Student: The target is an ImmA/IrrE family metallo-endopeptidase from Aerophobetes bacterium: MNLKDLDAILKKVTSRFRIVYIDFNCPEFAPYRKRKIGGIVRFDERAIYFHRGLSEKEEKLTWLHEILSIYYYEEGILRHDDEIEKEARKLYDQLEVRSILKKYIDNLT

The starting nanobody, numbered sequentially along its chain, is: QVQLVESGGGVVQPGRSLRLSCAASGSTSSVFIMGWYRQAPGKQRELVASINVGSGNANYADSVKGRFTISRDNSKNTMYLQMNSLKPEDTAVYYCYAAGFRDPGVLRPGFDLYWGQGTQVTVSS

Here is the predicted structure of the unmutated complex.
Amino acid sequence: MNLKDLDAILKKVTSRFRIVYIDFNCPEFAPYRKRKIGGIVRFDERAIYFHRGLSEKEEKLTWLHEILSIYYYEEGILRHDDEIEKEARKLYDQLEVRSILKKYIDNLT
Amino acid sequence: QVQLVESGGGVVQPGRSLRLSCAASGSTSSVFIMGWYRQAPGKQRELVASINVGSGNANYADSVKGRFTISRDNSKNTMYLQMNSLKPEDTAVYYCYAAGFRDPGVLRPGFDLYWGQGTQVTVSS
């Protein structure tokens, strides 16, 4: 995946899904927190939940993971979670990717 | 559990067509993607086509684009692969597969995969 594709995917996903930050220690999200999952896509709600306690690096990696997951899901492409995580980490290593993510994250205010 | 049964394979001459079917039964409400892999003798299993059950968006391997079409009949829980302009290199065992949400409506933490037993397609003169 290249930078042009990433920005387009971010735009598409963020226009169609609500972004919600919540403390995953609450009862509904606690099972995910125990498994060290910092992001959840709920398609029935058209929402992406992020754990409010993520570090800056964890937050960006989680954004990449969830955005890629939604992209592949909607395109009808299967990707295993560890494949997506590997792709997310490769993208994160690029300064331009981190800058694009910061733009979208900061725009949530 | 989801059970998948393929049908429609056979022996055909180059340039001809076949239509594969994959009937899904069991806990099919959790299924969000269905598709086809194929494996030729001595080769790795490769993705042929896949379809998002809800949106109908489909994806194809480059080697089959323009020749193969994946589709689904929601009323019958059946997926189809229309294979036109068949070539000898399309000879393989074709496996249908399905991915079902592990948590209802939630993509992470994962999905379960279900596989059919495979159906042979042989393209030879």

Tutor: All structures and binding effects discussed here are computed rather than measured.

Student: What does R102K do in the binder's CDR3?

Tutor: It is predicted to be neutral. Neither arginine nor lysine keeps a lasting contact with the target, so the swap probably has little to disturb. The starting design remains the reference, the best so far.

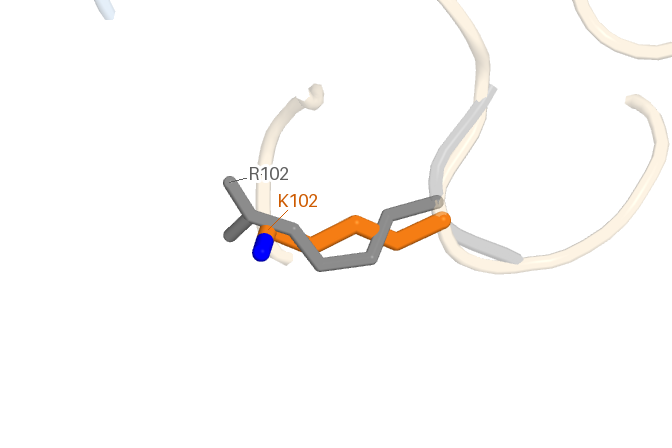
R102K is shown with the old side chain gray and the new one orange; target residues, blue elsewhere, are too distant to appear. Here and below, any dashes link polar atoms that lie close in one sampled model; only those that persist from model to model count as bonds in the text.

Student: And G105V, further along that loop?

Tutor: Predicted affinity falls. Binder Gly105 makes a backbone-to-backbone hydrogen bond with target Phe43, whereas the valine design has no reliable placement. A branched side chain may hinder that close approach.

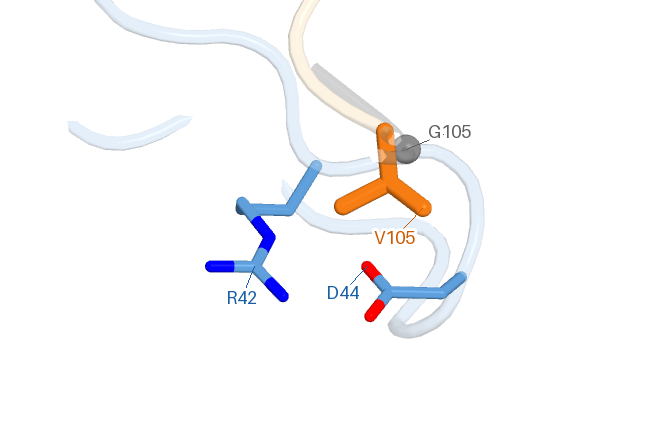
G105V is shown with target Arg42 and Asp44.

Student: How does F111N fare, also in CDR3?

Tutor: It underperforms in silico. Binder Phe111 rests against target Leu78, Arg79 and His80, and with asparagine the binding mode becomes uncertain. A small polar amide probably cannot cover this target loop as the ring does.

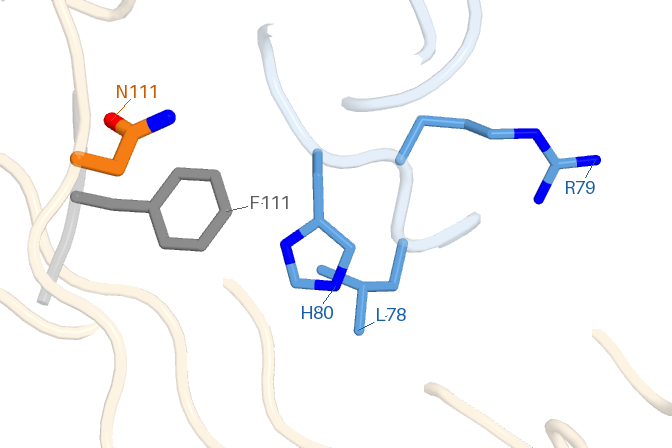
F111N appears beside target Leu78, Arg79 and His80.

Student: What about N59L in CDR2?

Tutor: The mutation is predicted to impair binding. Binder Asn59 lies against target Ile77. Leucine might seem a natural partner for that nonpolar neighbour, but the design yields no dependable complex, so the cause is unclear.

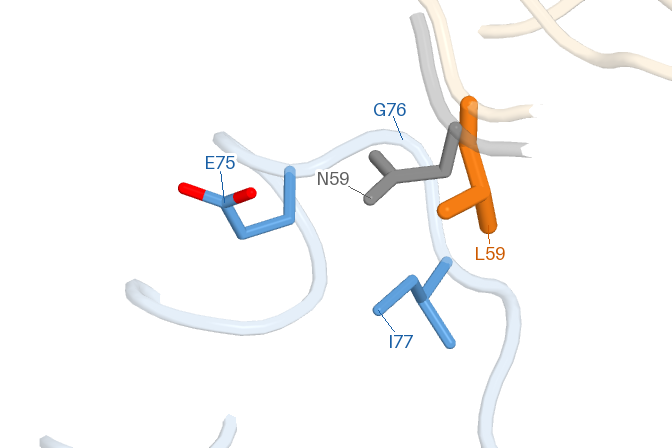
N59L is shown with target Glu75, Gly76 and Ile77.

Student: What happens with L113M, late in CDR3?

Tutor: Predicted affinity is about unchanged. Binder Leu113 only grazes target Leu78 and His80. Flexible methionine settles against Leu78, but the closer contact brings no evident benefit, and the reference keeps leucine.

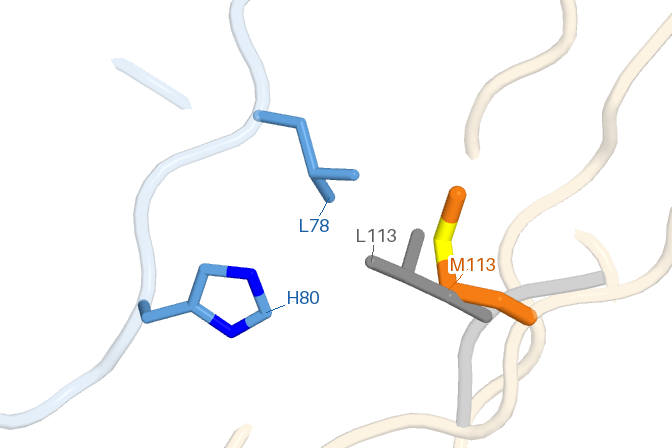
L113M appears with target Leu78 and His80.

Student: And V106P in the same loop?

Tutor: It is predicted to be deleterious. Binder Val106 brushes target Tyr32 and the strand residues Ile40, Val41 and Arg42, while the proline design cannot be placed with confidence. Proline restricts the backbone and removes its amide hydrogen, which may distort the loop beside binder Gly105.

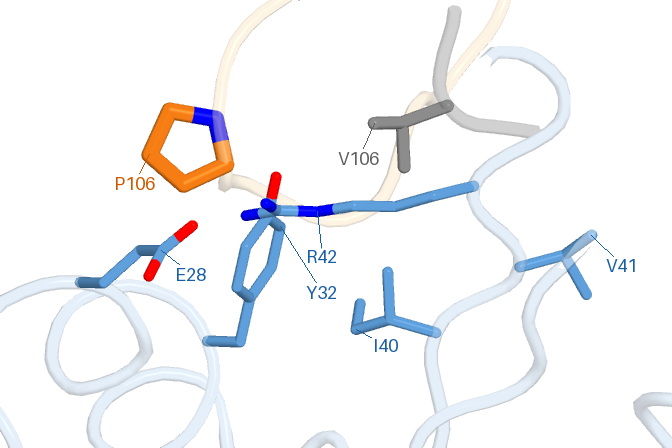
V106P is laid onto the earlier design's pose, with target Glu28, Tyr32, Ile40, Val41 and Arg42.

Student: What does L113Y give?

Tutor: This design underperforms the reference in silico. Leucine's light contacts with target Leu78 and His80 give way to an uncertain pose. Since methionine is tolerated, the rigid, bulkier ring may be hard to accommodate.

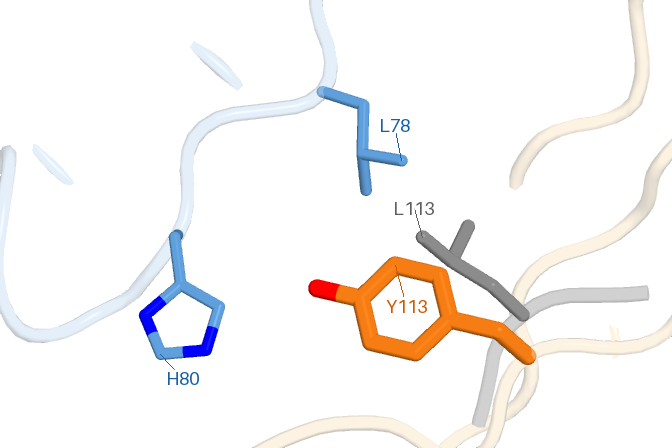
L113Y is shown beside target Leu78 and His80.

Student: How about D103E in CDR3?

Tutor: Predicted affinity rises. Binder Asp103 hydrogen-bonds to Tyr32 on a target helix, and glutamate keeps that bond while also leaning against the tyrosine. Its extra methylene plausibly allows a closer fit with the same charge. This design becomes the reference.

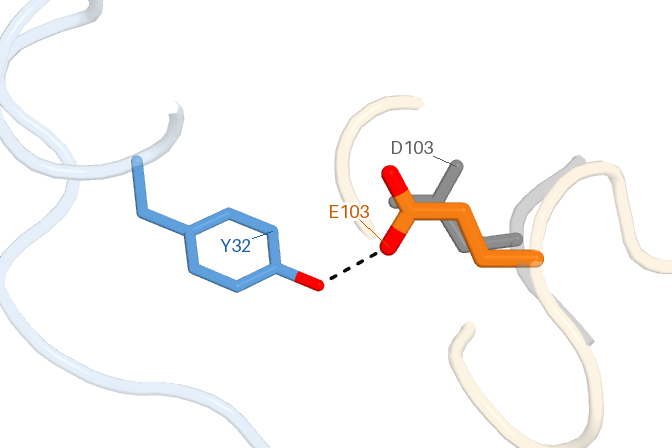
D103E appears with target Tyr32.

Student: What does F111Y do on that background?

Tutor: It is predicted to impair binding. In this reference, binder Phe111 contacts target Leu78 and His80, but tyrosine retains only Leu78. The added hydroxyl may shift the ring or be costly to bury.

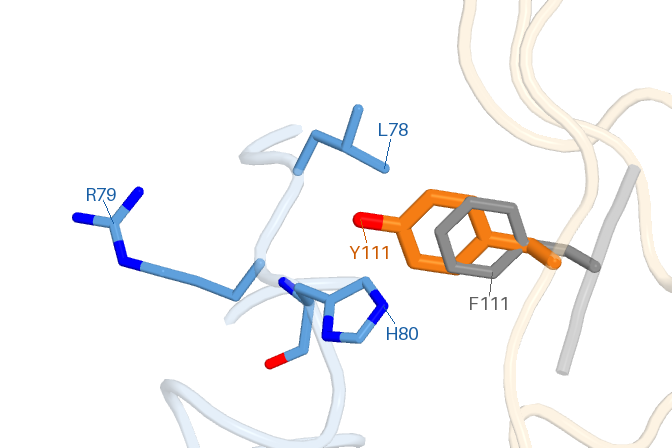
F111Y is shown with target Leu78, Arg79 and His80.

Student: And the same exchange elsewhere in CDR3, F101Y?

Tutor: Predicted affinity falls sharply. Binder Phe101 nestles against target Phe43 and Tyr73, and no trustworthy arrangement emerges with tyrosine. This aromatic cluster may offer neither room nor a partner for a hydroxyl.

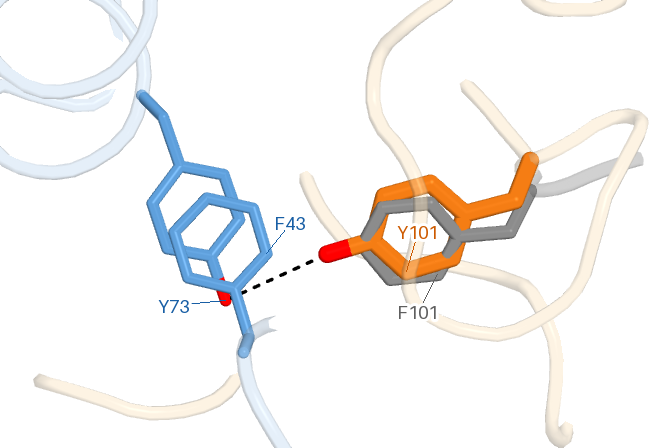
F101Y appears beside target Phe43 and Tyr73.

Student: What follows from N52D in CDR2?

Tutor: It is predicted to be strongly deleterious. Binder Asn52 hydrogen-bonds to the backbone of target Tyr73, whereas the aspartate design has no well-defined pose. Asparagine probably donates to a carbonyl oxygen, which a negatively charged aspartate cannot do.

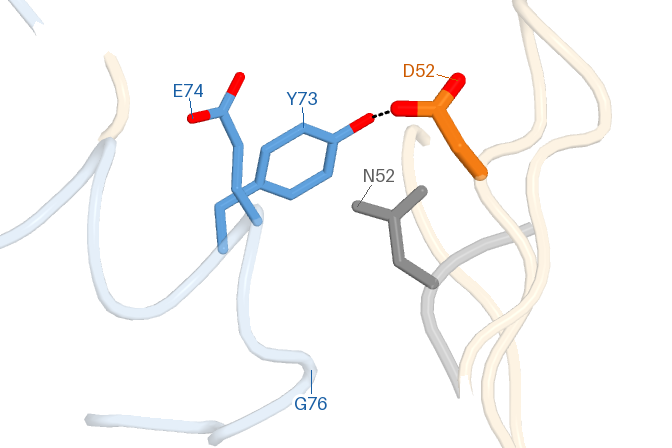
N52D is shown with target Tyr73, Glu74 and Gly76.

Student: How does N59L fare now that the binder carries Glu103?

Tutor: It underperforms in silico again, this time by a wide margin. Asparagine's contact with target Ile77 once more gives way to an unreliable complex. Both results suggest that a nonpolar neighbour alone is a poor reason to add hydrophobicity.

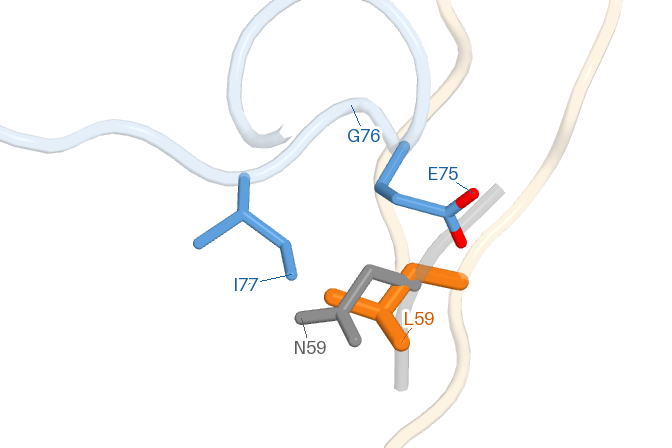
N59L appears near target Glu75, Gly76 and Ile77.

Student: What about S50G, also in CDR2?

Tutor: The mutation is predicted to be neutral. Binder Ser50 hydrogen-bonds to the backbone of target Gly76, which glycine scarcely reaches, but binder Asn59 picks up a bond to that backbone. Target Leu78 loses contact with binder Phe32, Ile33 and Ala99 and gains Leu113. These shifts may cancel out, and the reference keeps serine.

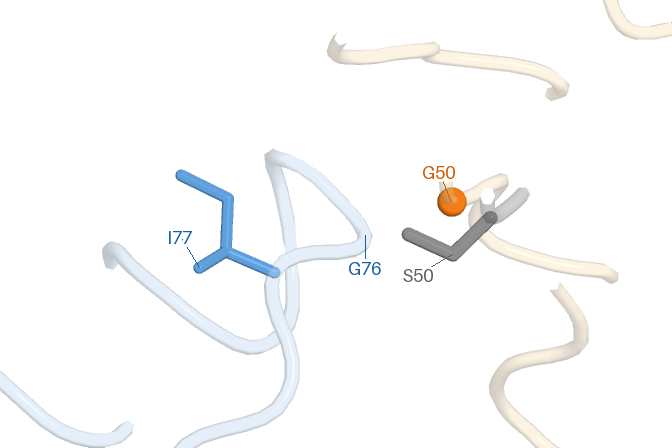
S50G is shown with target Gly76 and Ile77.

Student: And S55N in that loop?

Tutor: It is predicted to improve binding. Binder Ser55 only skims target Glu74, whereas asparagine hydrogen-bonds to its backbone, probably thanks to its longer reach. Binder Ile33 also gains contact with target Ile77. The reference is now D103E/S55N.

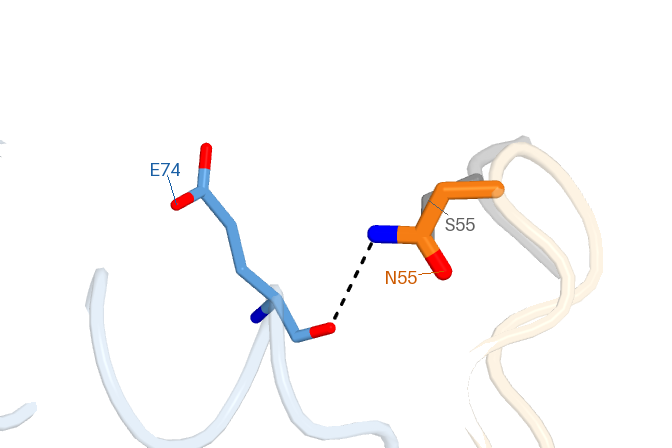
S55N appears beside target Glu74.

Student: What does F111L do?

Tutor: Predicted affinity falls steeply. Binder Phe111 lies against target Leu78, Arg79 and His80, while leucine just brushes the first two. Binder Phe32 and Ala99 also lose target Leu78, and binder Val106 loses target Arg42, although binder Leu107 gains target Val41 and Ile70. Alongside the asparagine and tyrosine results, this suggests that the site prefers a broad, wholly nonpolar ring.

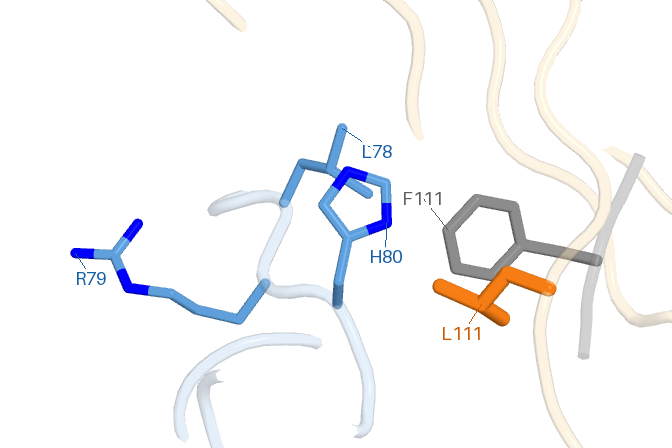
F111L is shown with target Leu78, Arg79 and His80.

Student: How does L113E turn out?

Tutor: It far outperforms the reference in silico and replaces it. Binder Leu113 makes only glancing contact with target Leu78, and glutamate touches Leu78 and His80 just as lightly. Binder Ala99 and Leu107 lose their contacts with target Leu78 and Ser69, respectively, so the contacts do not explain the gain. An acid near target Arg79 and His80 might offer an attraction that leucine, methionine and tyrosine lack, but that is conjecture.

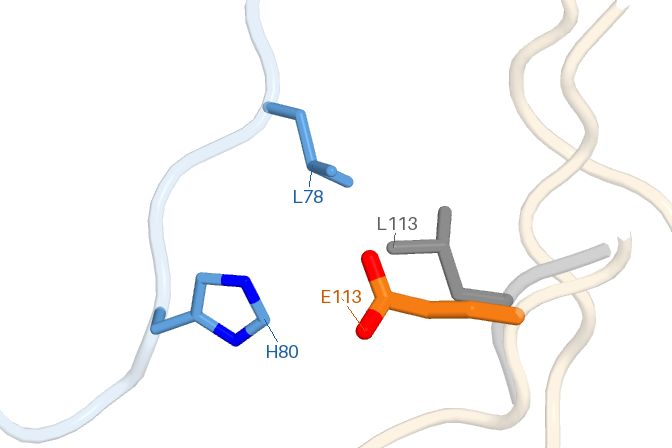
L113E appears with target Leu78 and His80.

Student: Which design is best overall?

Tutor: S55N/D103E/L113E, which has a confidently modelled interface and is predicted to bind far better than the starting nanobody. Its sequence is: QVQLVESGGGVVQPGRSLRLSCAASGSTSSVFIMGWYRQAPGKQRELVASINVGNGNANYADSVKGRFTISRDNSKNTMYLQMNSLKPEDTAVYYCYAAGFREPGVLRPGFDEYWGQGTQVTVSS

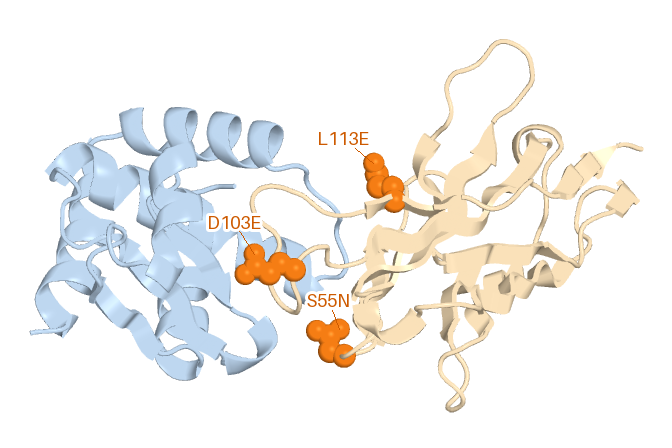
The whole final complex is shown with the target pale blue, the binder pale orange and the S55N/D103E/L113E side chains as orange spheres.

Student: So what does this target want from a binder?

Tutor: The predictions favor nonpolar cover for two patches. Binder Phe101 and Leu107 meet target Phe43 and Tyr73, while binder Phe32, Ile33, Tyr97 and Phe111 gather around target Leu78.

They also favor neutral polar side chains in CDR2, where binder Ser50, Asn52, Asn55 and Asn57 hydrogen-bond to the target backbone at Tyr73, Glu74 and Gly76, though the serine appears dispensable. In CDR3, they favor glutamate at 103, against target Tyr32, and at 113, for less certain reasons. Binder Arg108 forms salt bridges with target Glu66 and Asp81 and a hydrogen bond with His65, so it looks like an anchor, although no mutation tests it.

On the binder, the predictions argue against replacing Phe111 with asparagine, leucine or tyrosine, and against tyrosine at 101 or 113, aspartate at 52 and leucine at 59. They also disfavor constraining the CDR3 backbone with valine at 105 or proline at 106.